# Designing a minibinder for a GntR-family regulator

The target is a putative GntR-family regulatory protein and aminotransferase near a polyamine transporter.

Target sequence: MSRRTPLMLNIATGDTRPINRQIVDGVRRLIASGELEVGALLPSVRGLAQQLSINPNTVAKAYGELTLEGWVESRAGLGLFVLQPRQLLSDAERERRLGEAVDRFTGDVIGLGYSDTDILDRVAGELAACLPRKVA

Starting binder: GEEEFREKVRERYRRIYPEEKAEKLIDVYMLAYRYAERYGVDEELLERLAAVVRIMHDTLKADGYEPKHSEEEIKELFRERQ

Here is the predicted structure of the unmutated complex.
């Protein structure tokens, strides 16, 4: 029998990201770090909304995004379960998505006056905080 | 295009929800639209969309509204987007 797993999320009103994005990013980090295990059952939309003192529609939006991205799946009558982190896209599609993301990022930052090295160091730091390290 | 599709989805929600609440729910469908534009529409995307519809319906019911969309109706919007 699956119990709902509490989500330890930090949501900030001063963040530049919408709250639903913060939820999506936070859940992805919990899955990547292993703190939220594969097969875990997420809180209900209402339960998480009450926990975070936010509108249920915001939670529903975040859960919909996680579902579309393949991080969780709906099981009828039971709720949303965490999926095994796996490649849901072909290598070609993964490369295309990465290229588009990098192109957008580069366009956003190229006029800010940072050196290449400063930008790369900042990106590396963010990735180290968000992604599990591979076994060396 | 995208704005035309957004308006079709918005019409489905217009009589159910205040506009600001409907827009958040419509945003999730527009994310699916963008995935469909990049990767095409297949049965996997449609089944994920069905799950999204169920999440949205549960939220509507919790807010005291009666959902008027079926999973199949929303799937058909995506099949017809071209």
């Amino acid at each position: 029998m699956s119990r709902r797993t509490p989500l330890m999320l930090n949501i900030a009103t001063g963040d530049t990201r919408p709250i639903n994005r913060q939820i999506v990013d936070g859940v992805r980090r919990l899955i990547a770090s292993g703190e939220l295990e594969v097969g875990a059952l997420l809180p209900s939309v209402r339960g998480l909304a009450q926990q975070l003192s936010i509108n249920p529609n915001t939670v529903a939006k975040a859960y919909g995004e996680l579902t579309l991205e393949g991080w969780v799946e709906s099981r009828a009558g039971l709720g949303l379960f965490v999926l095994q982190p796996r490649q849901l896209l072909s290598d070609a599609e993964r490369e295309r998505r990465l290229g588009e993301a990098v192109d957008r990022f580069t366009g956003d930052v190229i006029g800010l006056g940072y050196s290449d090295t400063d930008i790369l160091d900042r990106v590396a730091g963010e990735l180290a905080a968000c992604l599990p390290r591979k076994v060396a | 295009g995208e704005e035309e599709f957004r308006e079709k989805v918005r019409e489905r929600y217009r009589r159910i929800y205040p506009e600001e609440k409907a827009e958040k729910l419509i945003d999730v469908y527009m994310l699916a639209y963008r995935y469909a534009e990049r990767y095409g529409v297949d049965e996997e995307l449609l089944e994920r969309l069905a799950a999204v519809v169920r999440i949205m319906h549960d939220t509507l019911k919790a807010d005291g509204y009666e959902p008027k969309h079926s999973e199949e109706e929303i799937k058909e919007l995506f099949r017809e987007r071209q």

All structures and outcomes below are computed predictions, and none has been tested experimentally.

## Candidate 1

Do arginine in place of Ala50 and valine in place of Ile55 render the starting binder less effective at binding? Yes, it is predicted to be less effective. Both sit in helix 3, where Ala50 has no stable partner but Ile55 rests against target Ala60, Tyr63 and Leu80. Valine may be too short for that patch, though the variant cannot be placed reliably and either substitution could be responsible. The starting binder remains the current lead.

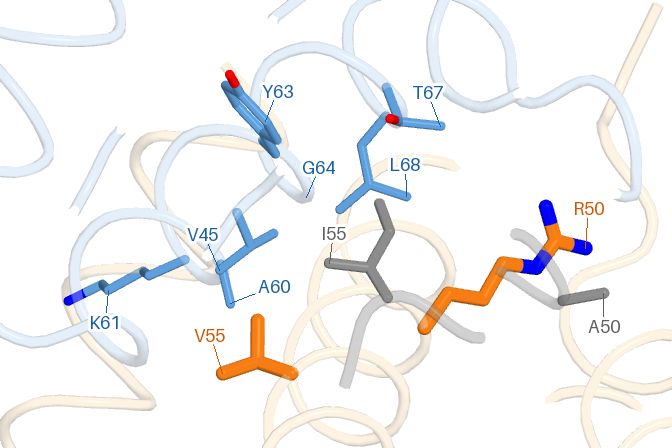
Valine 55 and arginine 50 overlaid on the earlier pose near target Ala60 and Tyr63, with old side chains gray, new ones orange and target residues blue. In every panel, a dashed line is a polar contact in that particular model; the description keeps to bonds found in a majority of the models.

## Candidate 2

Does the variant with arginine in place of Lys21 and glutamate in place of Arg48 bind more tightly than the current lead? No, less tightly in the prediction, and its pose is uncertain. Lys21 only grazes target Asn57, whereas Arg48 lies against target Leu68 and hydrogen-bonds to its backbone. Glutamate cannot donate that bond, a plausible cause of the loss.

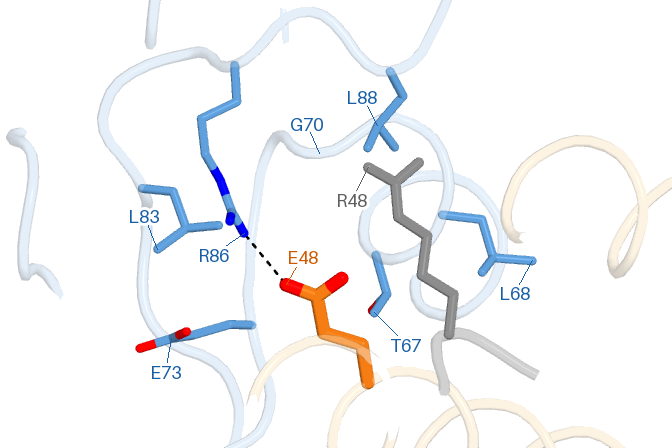
Glutamate in place of Arg48, near target Thr67, Leu68 and Glu73.

## Candidate 3

Do glycine in place of Asp27 and aspartate in place of Met56 make this a weaker binder? Yes, predicted binding is weaker, with no dependable pose. Glycine removes a salt bridge from helix 2 to target Lys61, while aspartate puts a charge where Met56 covered nonpolar target Ala60. Either could be costly.

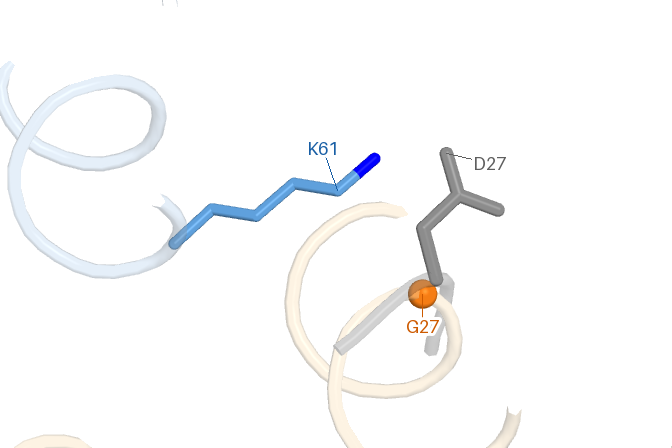
Glycine in place of Asp27, near target Lys61.

## Candidate 4

Do histidine in place of Arg38 and leucine in place of Arg48 render the binder less effective? Yes, it is expected to bind less effectively. Arg38 only brushes target Glu93 and Arg96. Leucine at 48 could suit the side chain of target Leu68 but cannot hydrogen-bond to its backbone. Nonpolar contact alone may therefore be insufficient, although the variant's placement is unresolved.

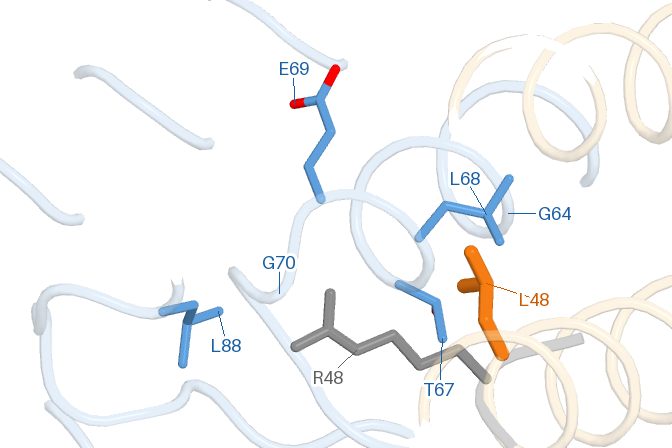
Leucine in place of Arg48, overlaid on the earlier pose near target Leu68.

## Candidate 5

Does the variant with tryptophan in place of Arg48 and tyrosine in place of Met56 bind more tightly than the current lead? No, less tightly as modelled. Bulky rings replace flexible chains that met target Leu68 and Ala60, respectively. They may fit poorly, but there is no trustworthy pose to confirm it.

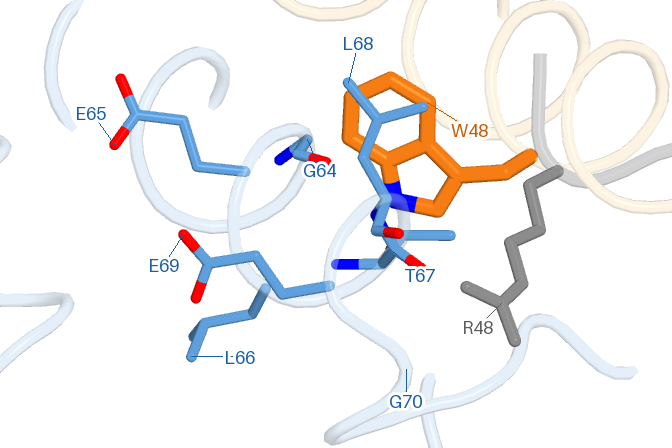
Tryptophan in place of Arg48, overlaid on the earlier pose near target Thr67 and Leu68.

## Candidate 6

Do arginine in place of Glu47 and isoleucine in place of Leu49 make this a weaker binder? No, a stronger one is predicted, and it becomes the current lead. Before and after, position 47 has no stable partner and position 49 only skims target Leu68. Elsewhere, binder Tyr35 gains contact with that leucine, while binder Val28 and Ile55 lose some packing. These contacts do not readily explain the gain.

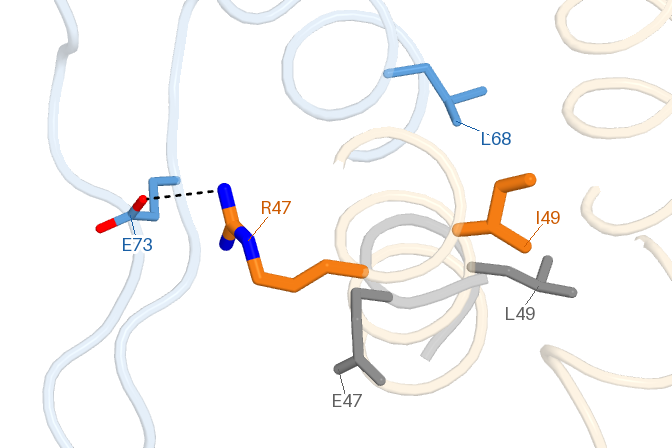
Isoleucine in place of Leu49 and arginine in place of Glu47, near target Leu68 and Glu73.

## Candidate 7

Does isoleucine in place of Leu31 render the binder less effective? Yes, it is predicted to bind less effectively, so the current lead stands. This helix 2 position trades contact with target Glu65 and Leu68 for target Lys61. Binder Arg38 gains a salt bridge to target Glu100, but binder Tyr35 loses contact with target Leu88. Isoleucine branches closer to the backbone, which may alter how the helix sits.

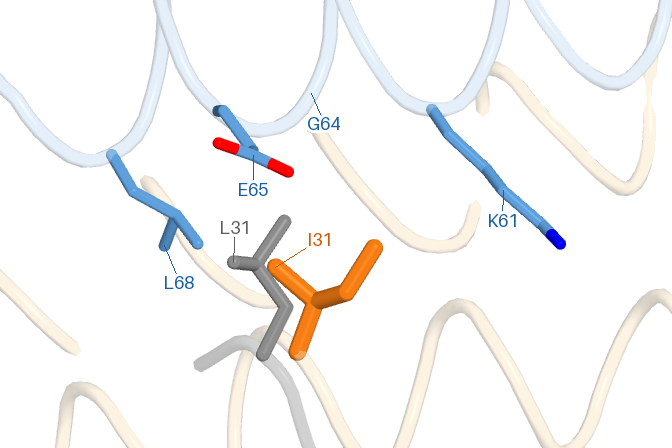
Isoleucine in place of Leu31, near target Lys61, Glu65 and Leu68.

## Candidate 8

Does the variant with aspartate in place of Lys24 and isoleucine in place of Leu31 bind more tightly than the current lead? Yes, more tightly in the prediction, and both substitutions carry forward. This time Ile31 keeps contact with target Glu65 and Leu68, and binder Val28 regains target Lys61.

Only Asp24 distinguishes this candidate from the previous one, so it accounts for the reversal. Lys24 leaned on target Asn57, while aspartate lightly touches target Asn57, Thr58 and Lys61. A negative charge probably suits that lysine's surroundings better than a positive one.

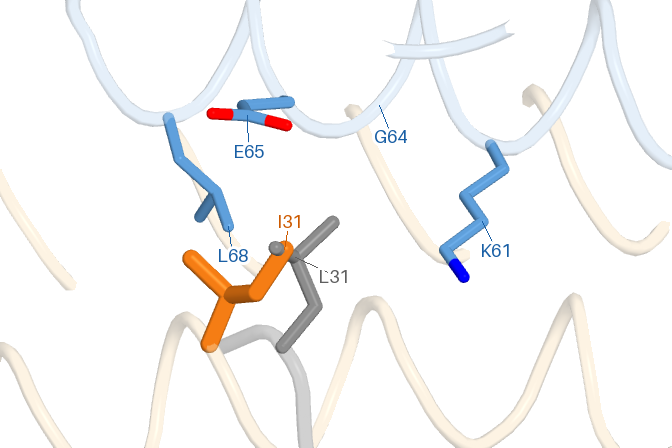
Isoleucine in place of Leu31, beside target Lys61, Gly64, Glu65 and Leu68.

## Candidate 9

Do tyrosine in place of Arg54 and arginine in place of Ile55 make this a weaker binder? Yes, far weaker as modelled, with no reliable placement. Arg54 hardly reaches target Ser74, so suspicion falls mainly on position 55, where a charge would face the hydrophobic patch of target Ala60, Tyr63 and Leu80.

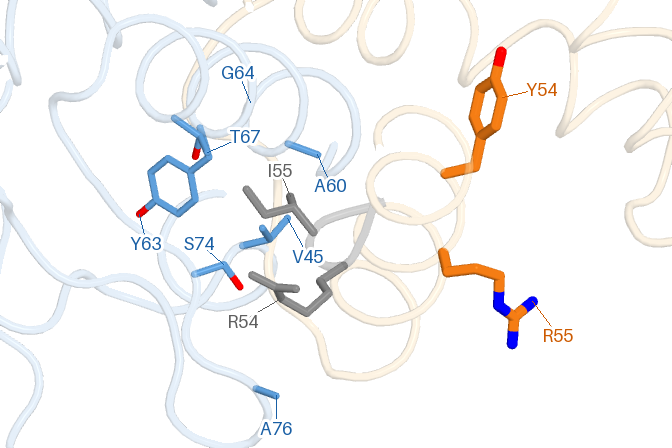
Arginine 55 and tyrosine 54 overlaid on the earlier pose near target Ala60, Tyr63 and Ser74.

## Candidate 10

Do tyrosine in place of Asp24 and tryptophan in place of Tyr39 render the binder less effective? Yes, predicted binding is far less effective, and the pose is unclear. Position 24 loses its negative charge near target Lys61. Tyr39 lay against target Leu89 and Glu93 and hydrogen-bonded to target Arg97, an arrangement the larger tryptophan may be unable to reproduce.

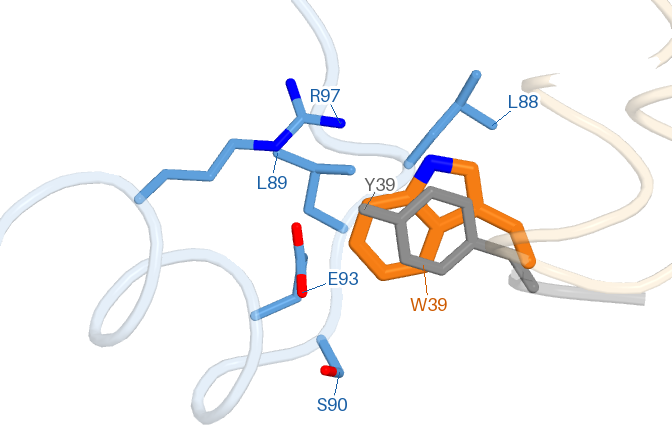
Tryptophan in place of Tyr39, overlaid on the earlier pose near target Leu89, Glu93 and Arg97.

## Candidate 11

Does the variant with glycine in place of Tyr35 and methionine in place of Val52 bind more tightly than the current lead? Yes, it is expected to bind more tightly, and both substitutions are kept. Tyr35 rested on target Glu69, whereas glycine just grazes target Leu68. Met52 retains valine's contacts with target Gly64 and Leu68, though not Thr67.

Binder Leu45 now reaches target Leu68, and binder Met56 reaches target Lys61. Removing a ring and adding a flexible chain may together help helix 3 settle against the target.

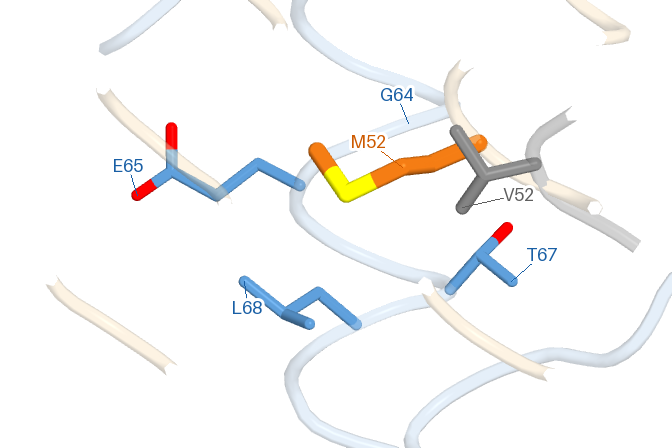
Methionine in place of Val52, near target Gly64, Thr67 and Leu68.

## Candidate 12

Do isoleucine in place of Asp27 and glutamine in place of Leu45 make this a weaker binder? Yes, far weaker in the prediction, without a convincing pose. Isoleucine cannot keep the salt bridge to target Lys61, and glutamine brings a polar group to where Leu45 met target Leu68. Both mismatches may contribute.

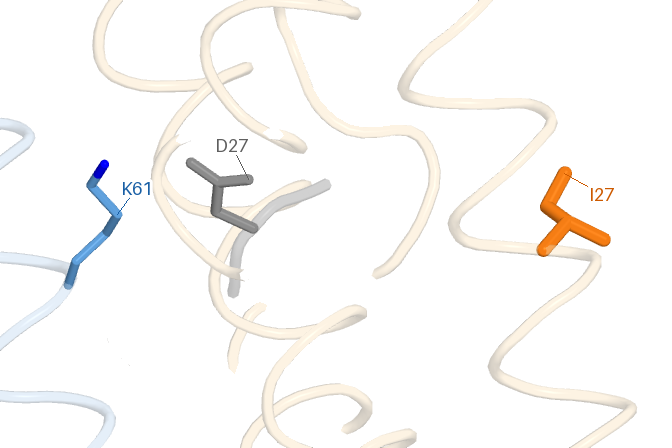
Isoleucine in place of Asp27, overlaid on the earlier pose near target Lys61.

## Candidate 13

Do histidine in place of Met56 and asparagine in place of Leu60 render the binder less effective? Yes, computed binding is far less effective. Met56 spanned target Asn57, Ala60 and Lys61, but histidine reaches only the asparagine, which binder position 60 no longer brushes. Binder Asp24 loses its contact with target Asn57 and its salt bridge to target Lys61, and binder Val28 also parts from that lysine. More polar side chains on helix 3 thus appear to unsettle helix 2 as well.

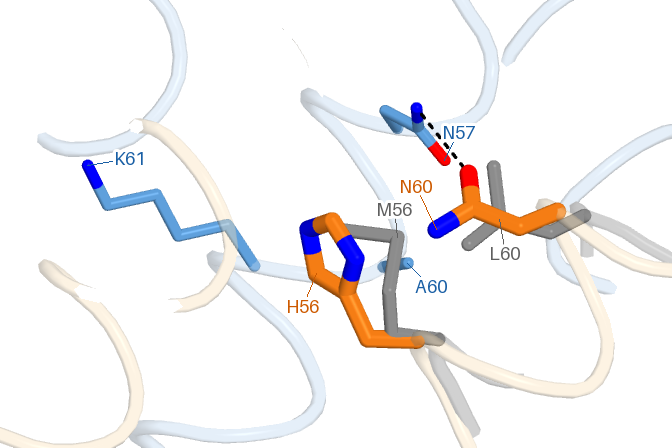
Histidine in place of Met56 and asparagine in place of Leu60, near target Asn57, Ala60 and Lys61.

## Candidate 14

Does the variant with glutamine in place of Arg38 and serine in place of Asp63 bind more tightly than the current lead? No, far less tightly as modelled. Arg38 lay against target Arg96 despite their like charges, and Asp63 formed a salt bridge with target Arg46. Either interaction might be missed, but with the pose uncertain, the contacts cannot settle the cause.

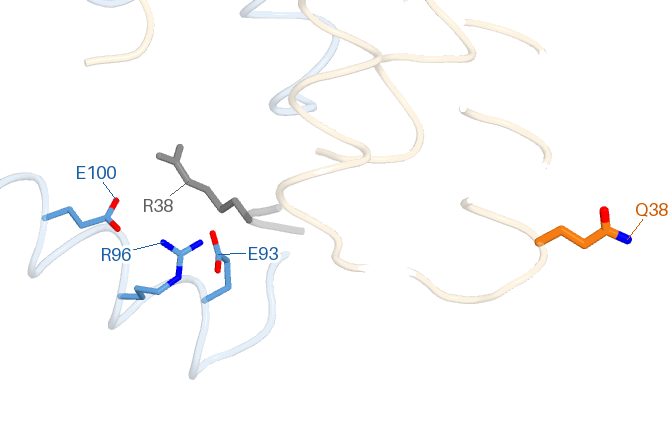
Glutamine in place of Arg38, overlaid on the earlier pose near target Glu93, Arg96 and Glu100.

## Candidate 15

Does glutamine in place of Asp63 make this a weaker binder? No, a stronger one is predicted, and it becomes the current lead. The salt bridge to target Arg46 gives way to a hydrogen bond with target Asn57, and binder Thr59 gains contact with target Val45. The longer, neutral side chain may seat this end of helix 3 better. Since the bridge is dispensable here, its loss alone is unlikely to explain candidate 14.

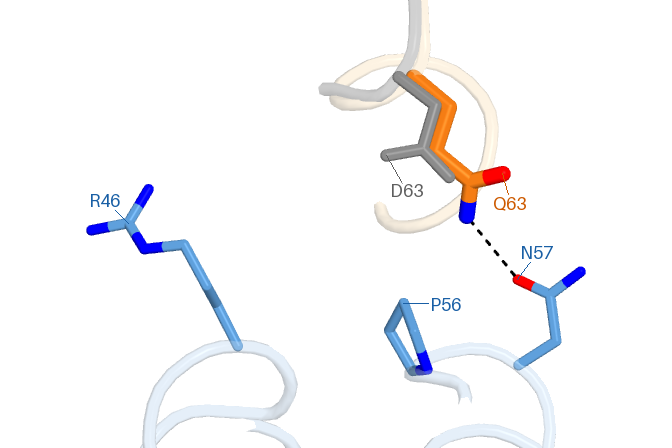
Glutamine in place of Asp63, near target Arg46, Pro56 and Asn57.

## Candidate 16

Do methionine in place of Leu45 and valine in place of Ile55 render the binder less effective? Yes, it is expected to bind less effectively, and neither is kept. Met45 still meets target Leu68, but Val55 holds only target Ala60, losing Tyr63 and Leu80. Binder Tyr39 also loses its hydrogen bond to target Arg97. As in candidate 1, valine looks too short, though neither candidate tests it alone.

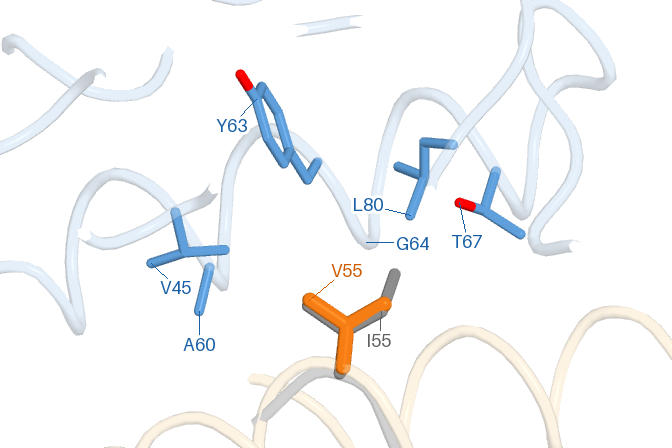
Valine in place of Ile55, near target Ala60, Tyr63 and Leu80.

## What the predictions favor

Candidate 15 is the best overall, predicted to bind far better than the start and with a confidently modelled interface. It differs from the start in carrying Asp24, Ile31, Gly35, Arg47, Ile49, Met52 and Gln63.

Final binder: GEEEFREKVRERYRRIYPEEKAEDLIDVYMIAYRGAERYGVDEELLRRIAAMVRIMHDTLKAQGYEPKHSEEEIKELFRERQ

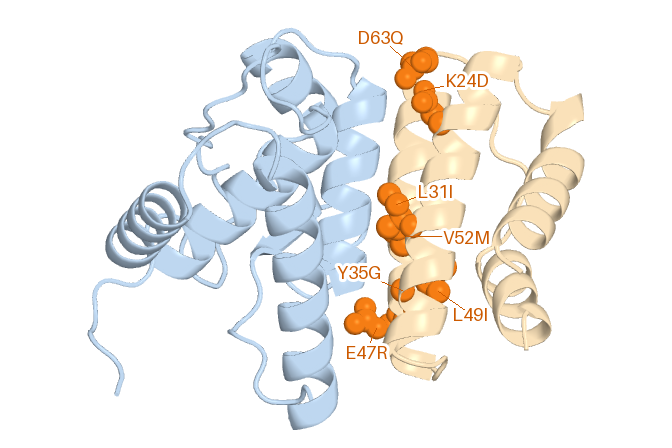
The final complex, with the target pale blue, the binder pale orange and side chains that differ from the start as orange spheres.

On binder helix 3, the predictions favor nonpolar side chains with enough reach: Leu45 and Met52 on target Leu68, Ile55 on target Ala60, Tyr63 and Leu80, and Met56 across target Asn57, Ala60 and Lys61. Binder Thr59 extends this strip to target Val45 and Pro56. Polar links border it, from binder Arg48 to the backbone of target Leu68, Arg47 to target Glu73, and Gln63 to target Asn57.

On binder helix 2, they favor acidic residues at 24 and 27 around target Lys61, with nonpolar Val28 and Ile31 alongside, the latter succeeding only together with Asp24. Farther along, binder Arg38 pairs with target Glu100, and binder Tyr39 hydrogen-bonds to target Arg97.

The predictions disfavor removing those acids, replacing Arg48, shortening or charging position 55, and making 45 or 56 more polar. These warnings come from paired substitutions, so the blame on any single position remains an inference.